User: The target is an HTH cro/C1-type domain-containing protein from Shewanella: MSNDVLKNIESLESQLLDSLKQLNEVKSELNRSLYKAKYQSLYEISNTAELGKLLSEFRAKERIEVSDIALHSDASRGTITRVLDDPKGTSIATVISVVEALGGKLCIVK

The starting binder is a nanobody, numbered sequentially along its chain: DVQLQASGGGSVQAGGSLRLSCVASQNIDEFNWVGWYRQVPGSQRERVALIWKKKITYAGSVEGRFTISRDNAKNSIYLQMNNLKPEDSAVYYCRALDGYSYWGQGTQVTVSS

Modelled complex:
């Protein structure tokens, strides 16, 4: 009887320790996500020229070469230069690729 | 917070080789561009090599001599540097980009002629 009770207690203790470990891992992941959201900048874009200006500023700040963006986007350097000026008339797929190459993400907020 | 730990620098004679390593504190698949920059005192950091999925880009001055690679299982990014030249002497920094730019501490590479 006492031997079986001890084994049951040890099993429960092990389960509790595993659950606490999992909880701490989840709390740590949540804190990292909240930290990223708190310190990531959101930019409201009203037109394509504003997007072009913002992307140019990102490129200068992040020191990503036009040729690197072109490689990522499977587009010409001339196309990338036009996007960084004003993406008006450029396919949305290319614009998204440029945003991604500069470390950004396009978001829709409802 | 993301941490990047760079290592593998050192002193080597011209023509030699070094391999830099960078270990990330989280899965490197969560980043877009990852790779290496270098800085000589008094200058801005310059791109050396970047990798995103299967796309790889190099600075012209290192192409054919340096090879970037990654090991997702070890959360690691590598820079194999062959045929080193004195002008490759710099502090090498690893970088990861995911909405923010994260930098490792530098590792010094010194190439003597």
């Amino acid at each position: 009887m006492s031997n079986d009770v001890l084994k049951n207690i040890e099993s429960l203790e092990s389960q509790l320790l595993d659950s606490l470990k999992q909880l701490n891992e989840v709390k740590s992941e949540l804190n990292r996500s909240l930290y990223k959201a708190k310190y990531q900048s959101l930019y409201e874009i009203s037109n394509t020229a504003e997007l072009g200006k913002l992307l140019s500023e990102f490129r200068a700040k992040e020191r990503i070469e036009v040729s690197d963006i072109a490689l990522h986007s499977d587009a010409s350097r001339g196309t990338i230069t036009r996007v960084l000026d004003d993406p008006k008339g450029t396919s949305i797929a290319t614009v998204i690729s440029v945003v991604e190459a500069l470390g950004g993400k396009l978001c829709i907020v409802k | 917070d993301v941490q990047l730990q760079a290592s593998g620098g050192g002193s080597v004679q011209a023509g030699g080789s070094l391999r830099l390593s960078c270990v990330a504190s989280q899965n490197i698949d969560e980043f877009n561009w990852v790779g290496w920059y270098r800085q000589v005192p008094g200058s801005q950091r310059e791109r050396v090599a970047l990798i995103w999925k299967k796309k790889i880009t190099y600075a012209g001055s290192v192409e054919g001599r340096f090879t970037i690679s990654r090991d997702n299982a070890k959360n690691s990014i590598y820079l194999q540097m062959n045929n080193l030249k004195p002008e490759d002497s710099a502090v090498y920094y690893c970088r990861a980009l995911d909405g923010y730019s994260y930098w490792g501490q530098g590792t010094q590479v010194t190439v003597s002629s």

All structures and binding effects here are computed, not measured.

What does p.Arg95Glu/p.Tyr102Ser do in the binder's CDR3?

Expert: The design ranks worse than the starting sequence. It reverses a charge and removes an aromatic ring, but neither binder is placed reliably on the target, so contacts cannot explain the drop.

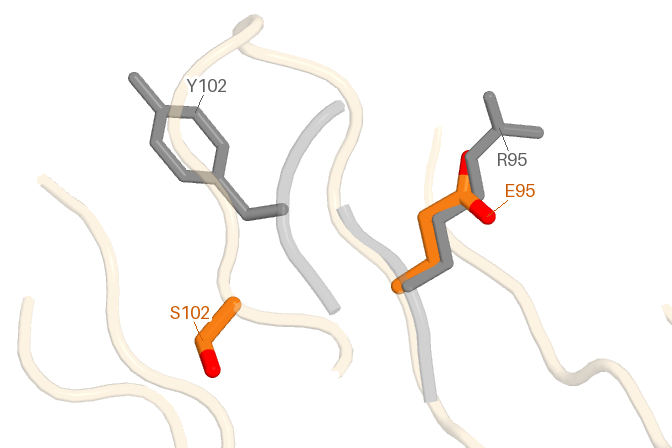
Close-up of p.Arg95Glu/p.Tyr102Ser, old binder overlaid on the new pose, with old side chains gray and new ones orange; target residues, blue in other close-ups, are too distant to draw. Dashes in these pictures mark polar contacts in a single prediction; the text counts only contacts that most of the models share.

User: What about p.Ile56Val/p.Tyr102Arg?

Expert: Predicted binding is essentially unchanged, and the parent sequence stays. With a smaller hydrophobic residue in CDR2 and an extra positive charge in CDR3, the binder's placement remains uncertain.

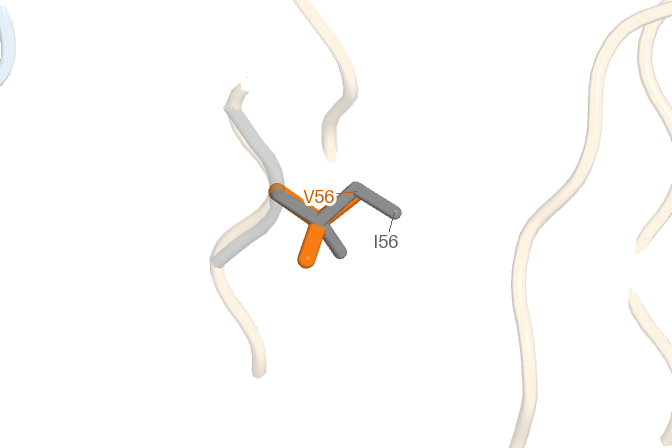
Close-up of p.Ile56Val, old binder overlaid on the new pose, with no target residue near enough to draw.

User: And p.Gly99Asp/p.Tyr100Ser?

Expert: The predicted effect is negative. CDR3 trades a flexible glycine for an acid and a large ring for a small polar group, but there is no dependable interface to show which matters.

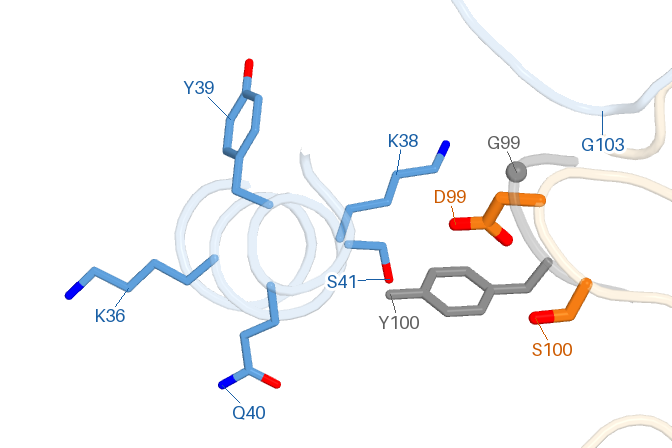
Close-up of p.Gly99Asp/p.Tyr100Ser with target Lys38, Tyr39, Gln40 and Gly103.

User: How does p.Lys55Arg fare?

Expert: It ranks about level with the parent sequence and is not kept. The CDR2 position keeps its positive charge, and the binding mode is still unresolved.

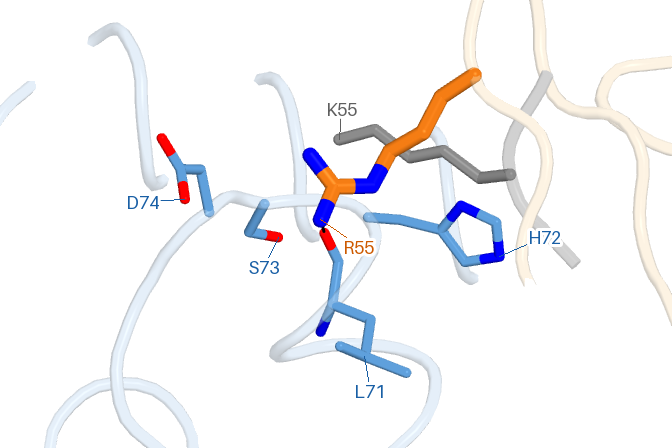
Close-up of p.Lys55Arg with target Leu71, His72, Ser73 and Asp74.

User: What happens with p.Lys55Tyr/p.Tyr102Asp?

Expert: This design scores below the parent sequence. Both mutations lower the binder's net charge, but without a trustworthy placement, no particular contact can be blamed.

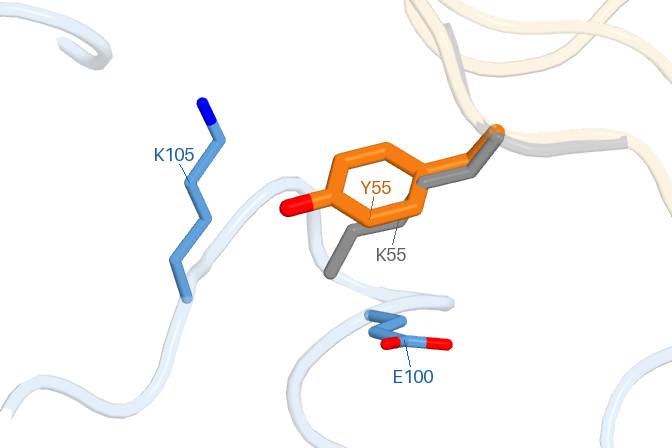
Close-up of p.Lys55Tyr, old binder overlaid on the new pose, with target Glu100 and Lys105.

User: And p.Asp98Arg/p.Tyr100Pro?

Expert: Predicted binding is greatly improved, and this becomes the parent sequence. The binder now takes a well-defined position, with its CDR3 Arg98 against target Lys38 and Tyr39 and its Pro100 against target Gln40. Arginine's long side chain offers more packing surface than aspartate, and proline may stiffen the loop in a suitable shape. The mutations arrive together, so neither gets sole credit.

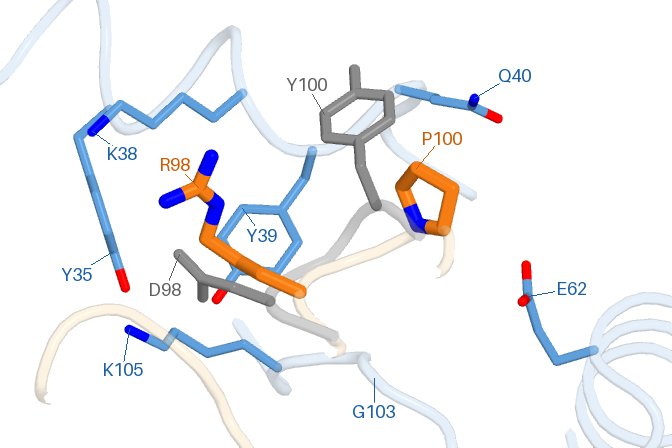
Close-up of p.Asp98Arg/p.Tyr100Pro with target Lys38, Tyr39, Gln40 and Glu62.

User: What does p.Gln26Phe do in CDR1?

Expert: It ranks worse than the new parent sequence. Neither glutamine nor phenylalanine makes a consistent target contact here. Binder Arg98 loses its contact with target Tyr39, which could reflect an indirect loop shift, but the contacts give no clear cause.

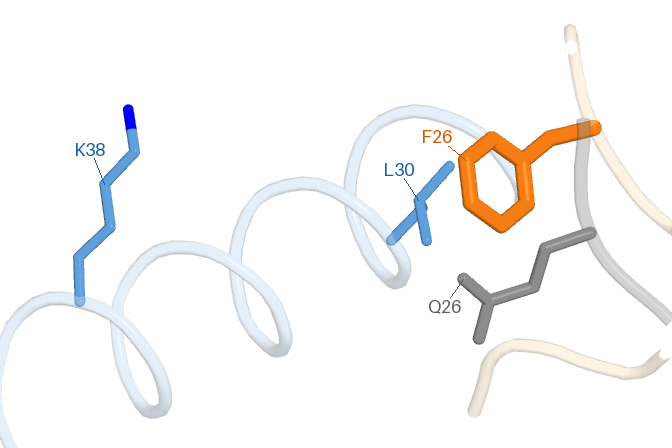
Close-up of p.Gln26Phe with target Leu30 and Lys38.

User: How about p.Pro100Gln?

Expert: The modelled interface deteriorates. Proline rests against target Gln40, whereas glutamine only grazes Gln40 and Glu62. Elsewhere, binder Asn32 loses its hydrogen bond to the target Gly104 backbone, binder Trp33 shifts from target Ile64 to Asp68, and binder Lys55 replaces Thr57 against target Leu71. Proline's rigidity may therefore help seat the binder beyond CDR3.

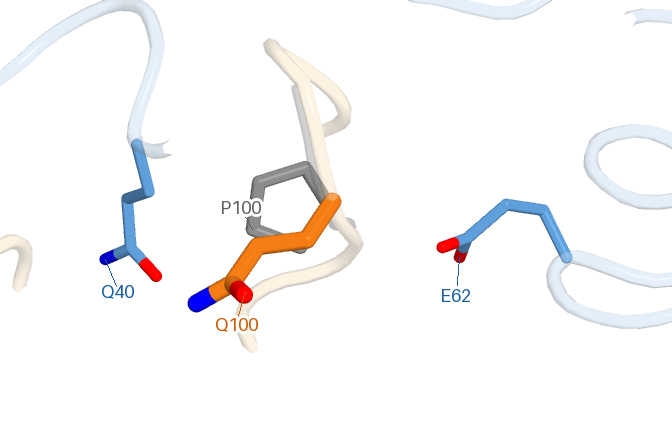
Close-up of p.Pro100Gln with target Gln40 and Glu62.

User: What comes of p.Lys55Arg/p.Gly99Thr?

Expert: Predicted binding is reduced, and the binder sits differently. In the parent sequence, Lys55 forms a salt bridge with target Asp74 and a hydrogen bond to the target Leu71 backbone, while binder Gly99 bonds backbone to backbone with target Gly103. Arg55 instead meets target Gly103 and bonds to the Gly104 backbone. Binder Thr99 lies against target Arg63 and Glu65, bonding to the Arg63 backbone. These contacts apparently do not compensate, and either mutation could drive the shift.

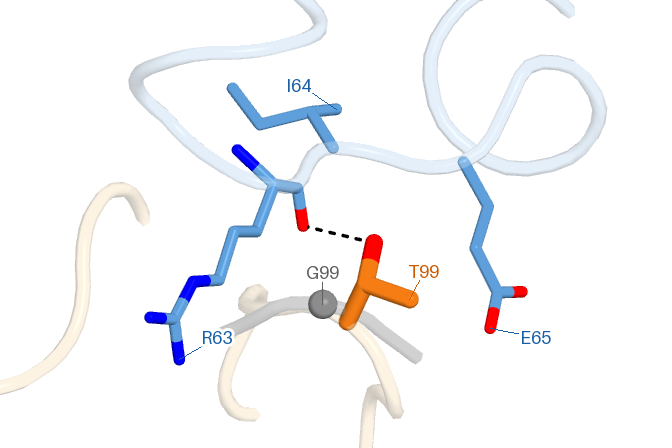
Close-up of p.Gly99Thr, old binder overlaid on the new pose, with target Arg63, Ile64 and Glu65.

User: And p.Arg98Met?

Expert: It scores below the parent sequence. Arginine lies along target Lys38 and Tyr39, but methionine only brushes Lys38 and Gly103. Binder Asn32 also loses its contacts with target Gly103 and Gly104, and binder Trp33 leaves target Ile64. A long side chain seems insufficient, so arginine's flat, charged tip may matter.

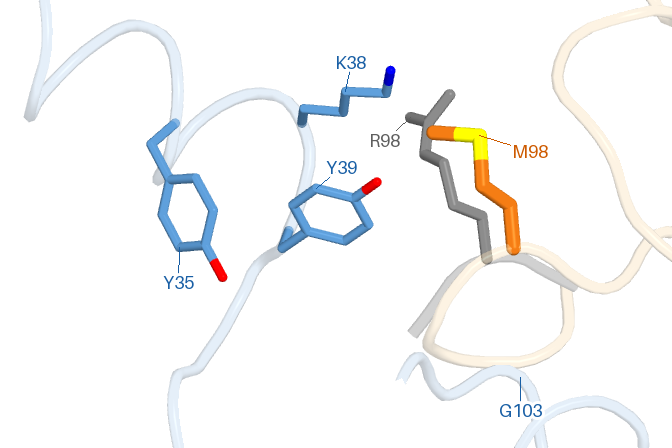
Close-up of p.Arg98Met with target Tyr35, Lys38, Tyr39 and Gly103.

User: What about p.Glu30Ser/p.Thr57Pro?

Expert: The predicted effect is positive, and both mutations join the parent sequence. In CDR1, Glu30 only skims target Lys38, and serine has no persistent partner. In CDR2, proline keeps threonine's contact with target Leu71. Binder Trp52 gains contact with target Asp68, although binder Arg98 loses target Tyr39. Proline's nonpolar ring may suit the leucine and steady CDR2, but its contribution cannot be separated from serine's.

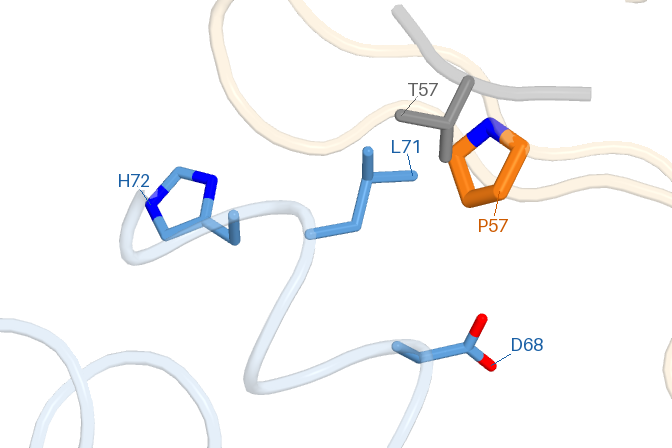
Close-up of p.Thr57Pro with target Asp68, Leu71 and His72.

User: How does p.Ser101Asn do?

Expert: It ranks far worse. Binder Ser101 hydrogen-bonds to target Glu62 through both its backbone and its hydroxyl, and with asparagine the binder has no reliable placement. Asparagine can also donate hydrogen bonds, so the likely problem is its greater size and different geometry.

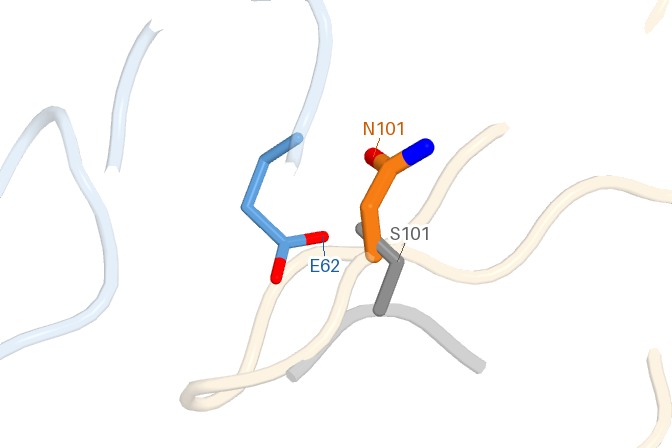
Close-up of p.Ser101Asn with target Glu62.

User: And p.Arg95Leu?

Expert: Predicted binding is sharply reduced. Binder Arg95 makes a salt bridge with target Glu62 and a hydrogen bond to its backbone. Leucine's side chain can supply neither, and the binding mode becomes uncertain. Together with the serine result, this suggests that target Glu62 is a polar anchor.

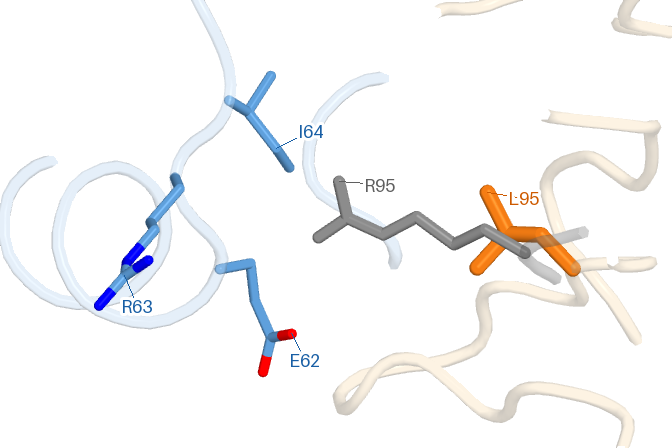
Close-up of p.Arg95Leu with target Glu62, Arg63 and Ile64.

User: What does p.Gly99Glu do?

Expert: The predicted effect is strongly negative. Binder Gly99 approaches target Gly103 closely enough for a hydrogen bond between backbones, while glutamate leaves no well-defined complex. A side chain may crowd this approach or alter the loop's shape, and an acid may also be repelled by nearby target Glu62.

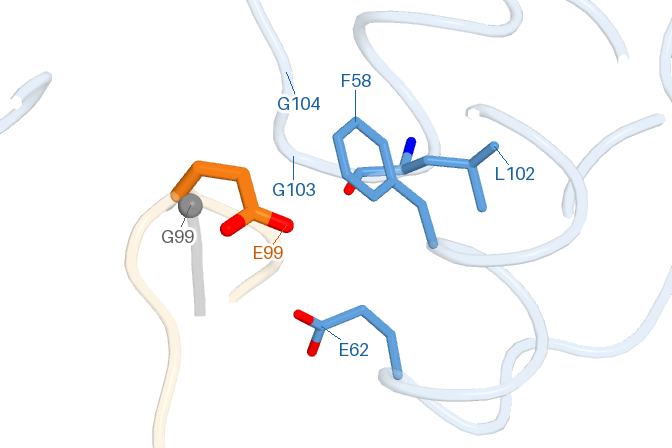
Close-up of p.Gly99Glu with target Phe58, Glu62, Leu102 and Gly103.

User: How about p.Arg95Val/p.Gly99Thr?

Expert: This design scores far below the parent sequence. Branched side chains replace both the arginine that holds target Glu62 and the glycine that meets target Gly103, and the binder's position is unresolved. Losing arginine could be enough, judging by p.Arg95Leu, so threonine's share is unknown.

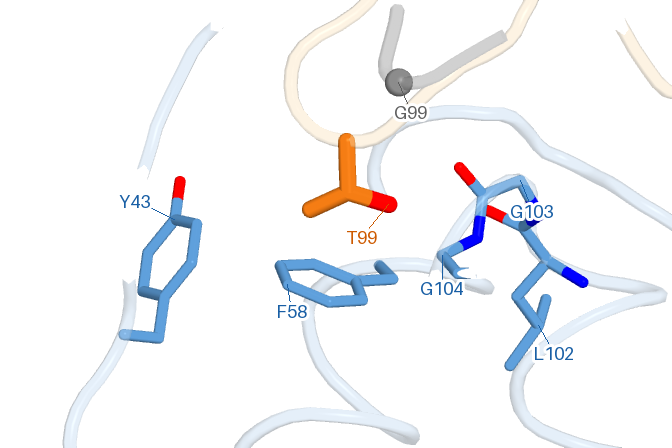
Close-up of p.Gly99Thr with target Tyr43, Phe58, Leu102 and Gly103.

User: And p.Gly99Asp?

Expert: It ranks far worse. As with glutamate, the arrangement that bonds binder Gly99 to target Gly103 gives way to an uncertain placement. A shorter acid offers no rescue, consistent with a site that favors glycine's small size and backbone freedom.

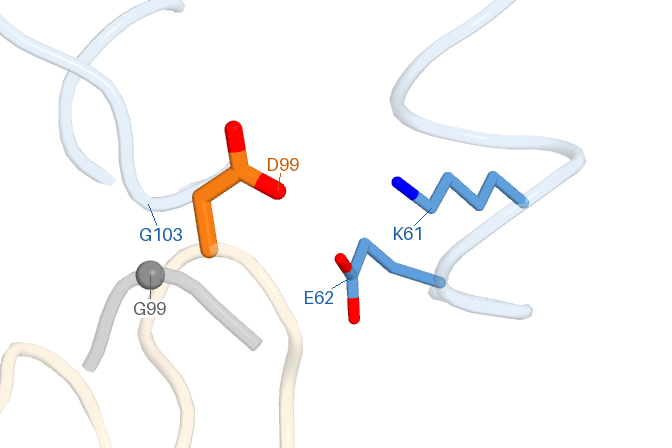
Close-up of p.Gly99Asp with target Lys61, Glu62 and Gly103.

User: What happens with p.Trp52Leu?

Expert: The modelled interface improves, making this the parent sequence. In CDR2, tryptophan contacts target Asp68, Ile69 and His72, with a hydrogen bond to His72. Leucine gives up that bond and nestles against target Asp68, Leu71 and His72. Binder Leu50 gains packing with target Asp68 as binder Arg47 loses it, and binder Asn32 gains contact with target Glu100. Binder Lys55 loses its bond to the target Leu71 backbone. The smaller hydrophobic side chain may fit this helix better, outweighing the lost hydrogen bonds.

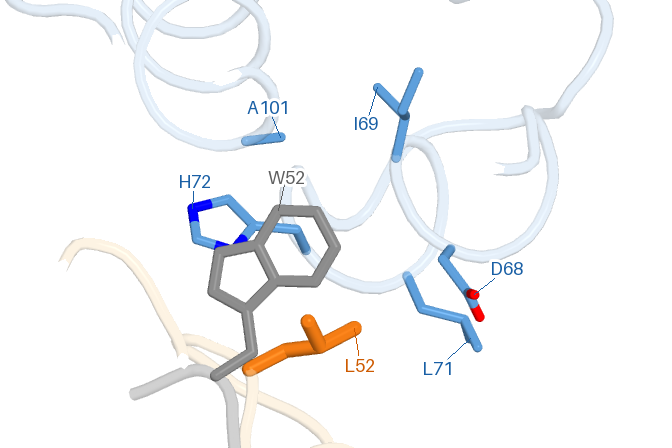
Close-up of p.Trp52Leu with target Asp68, Ile69, Leu71 and His72.

User: And p.Arg98Met/p.Gly99Thr?

Expert: Predicted binding is greatly reduced. In the current parent sequence, Arg98 again lies against target Tyr39, whereas methionine makes only glancing contact with target Gly103. Binder Thr99 keeps the backbone bond to target Gly103 and adds one from its hydroxyl, yet binder Leu97 loses contact with target Glu62. The extra bond apparently cannot offset poorer CDR3 packing. Methionine alone is unfavorable in an earlier parent sequence, so threonine's role remains unclear.

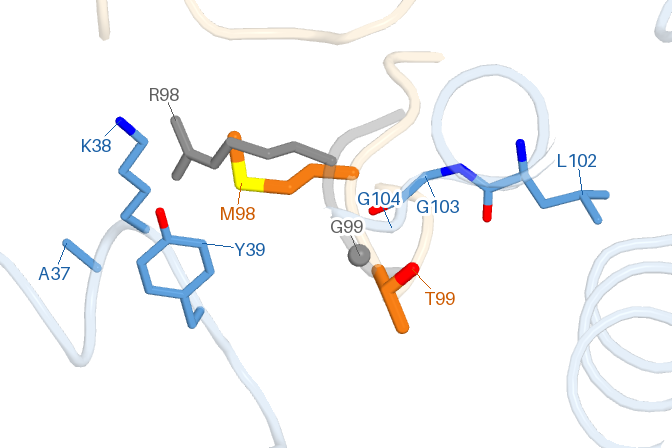
Close-up of p.Arg98Met/p.Gly99Thr with target Lys38, Tyr39, Leu102 and Gly103.

User: Which design ranks best overall?

Expert: The one carrying p.Glu30Ser/p.Trp52Leu/p.Thr57Pro/p.Asp98Arg/p.Tyr100Pro ranks far better than the start and has a confidently predicted interface. Its sequence is: DVQLQASGGGSVQAGGSLRLSCVASQNIDSFNWVGWYRQVPGSQRERVALILKKKIPYAGSVEGRFTISRDNAKNSIYLQMNNLKPEDSAVYYCRALRGPSYWGQGTQVTVSS

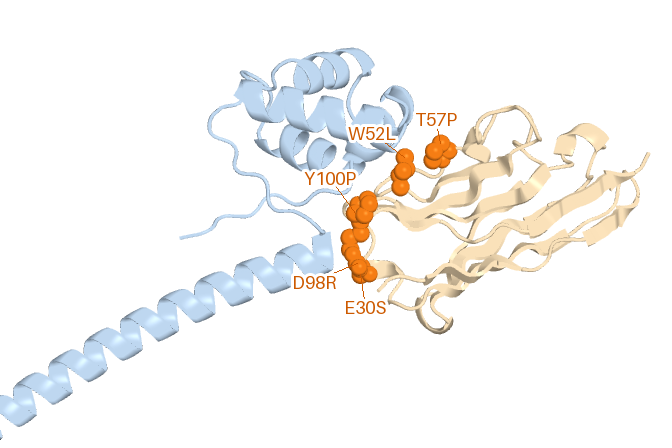
The whole final complex, with the target pale blue, the binder pale orange and side chains that differ from the start as orange spheres.

User: What does this target want from a binder?

Expert: The predictions favor a CDR3 that grips target Glu62 with a positive Arg95 and a small hydrogen-bonding Ser101, and that brings Gly99 up to the target Gly103 backbone. They also favor a long, charged binder Arg98 beside target Tyr39 and a rigid binder Pro100 against target Gln40.

In CDR2, they favor moderately sized nonpolar residues, with Leu50, Leu52 and Pro57 covering the target helix at Asp68, Leu71 and His72. Of these, only position 52 is tested alone. Modelled salt bridges join binder Arg47 to target Asp68 and binder Lys53 to target Glu100, while CDR1 Asn32 and Trp33 hydrogen-bond to the target backbone, though no mutation tests these four.

The predictions argue against acids at binder position 99, hydrophobic replacements for Arg95 or Arg98, glutamine at 100, asparagine at 101 and phenylalanine at 26. Beyond the Glu62 anchor, close fit appears to matter more than an extra hydrogen bond.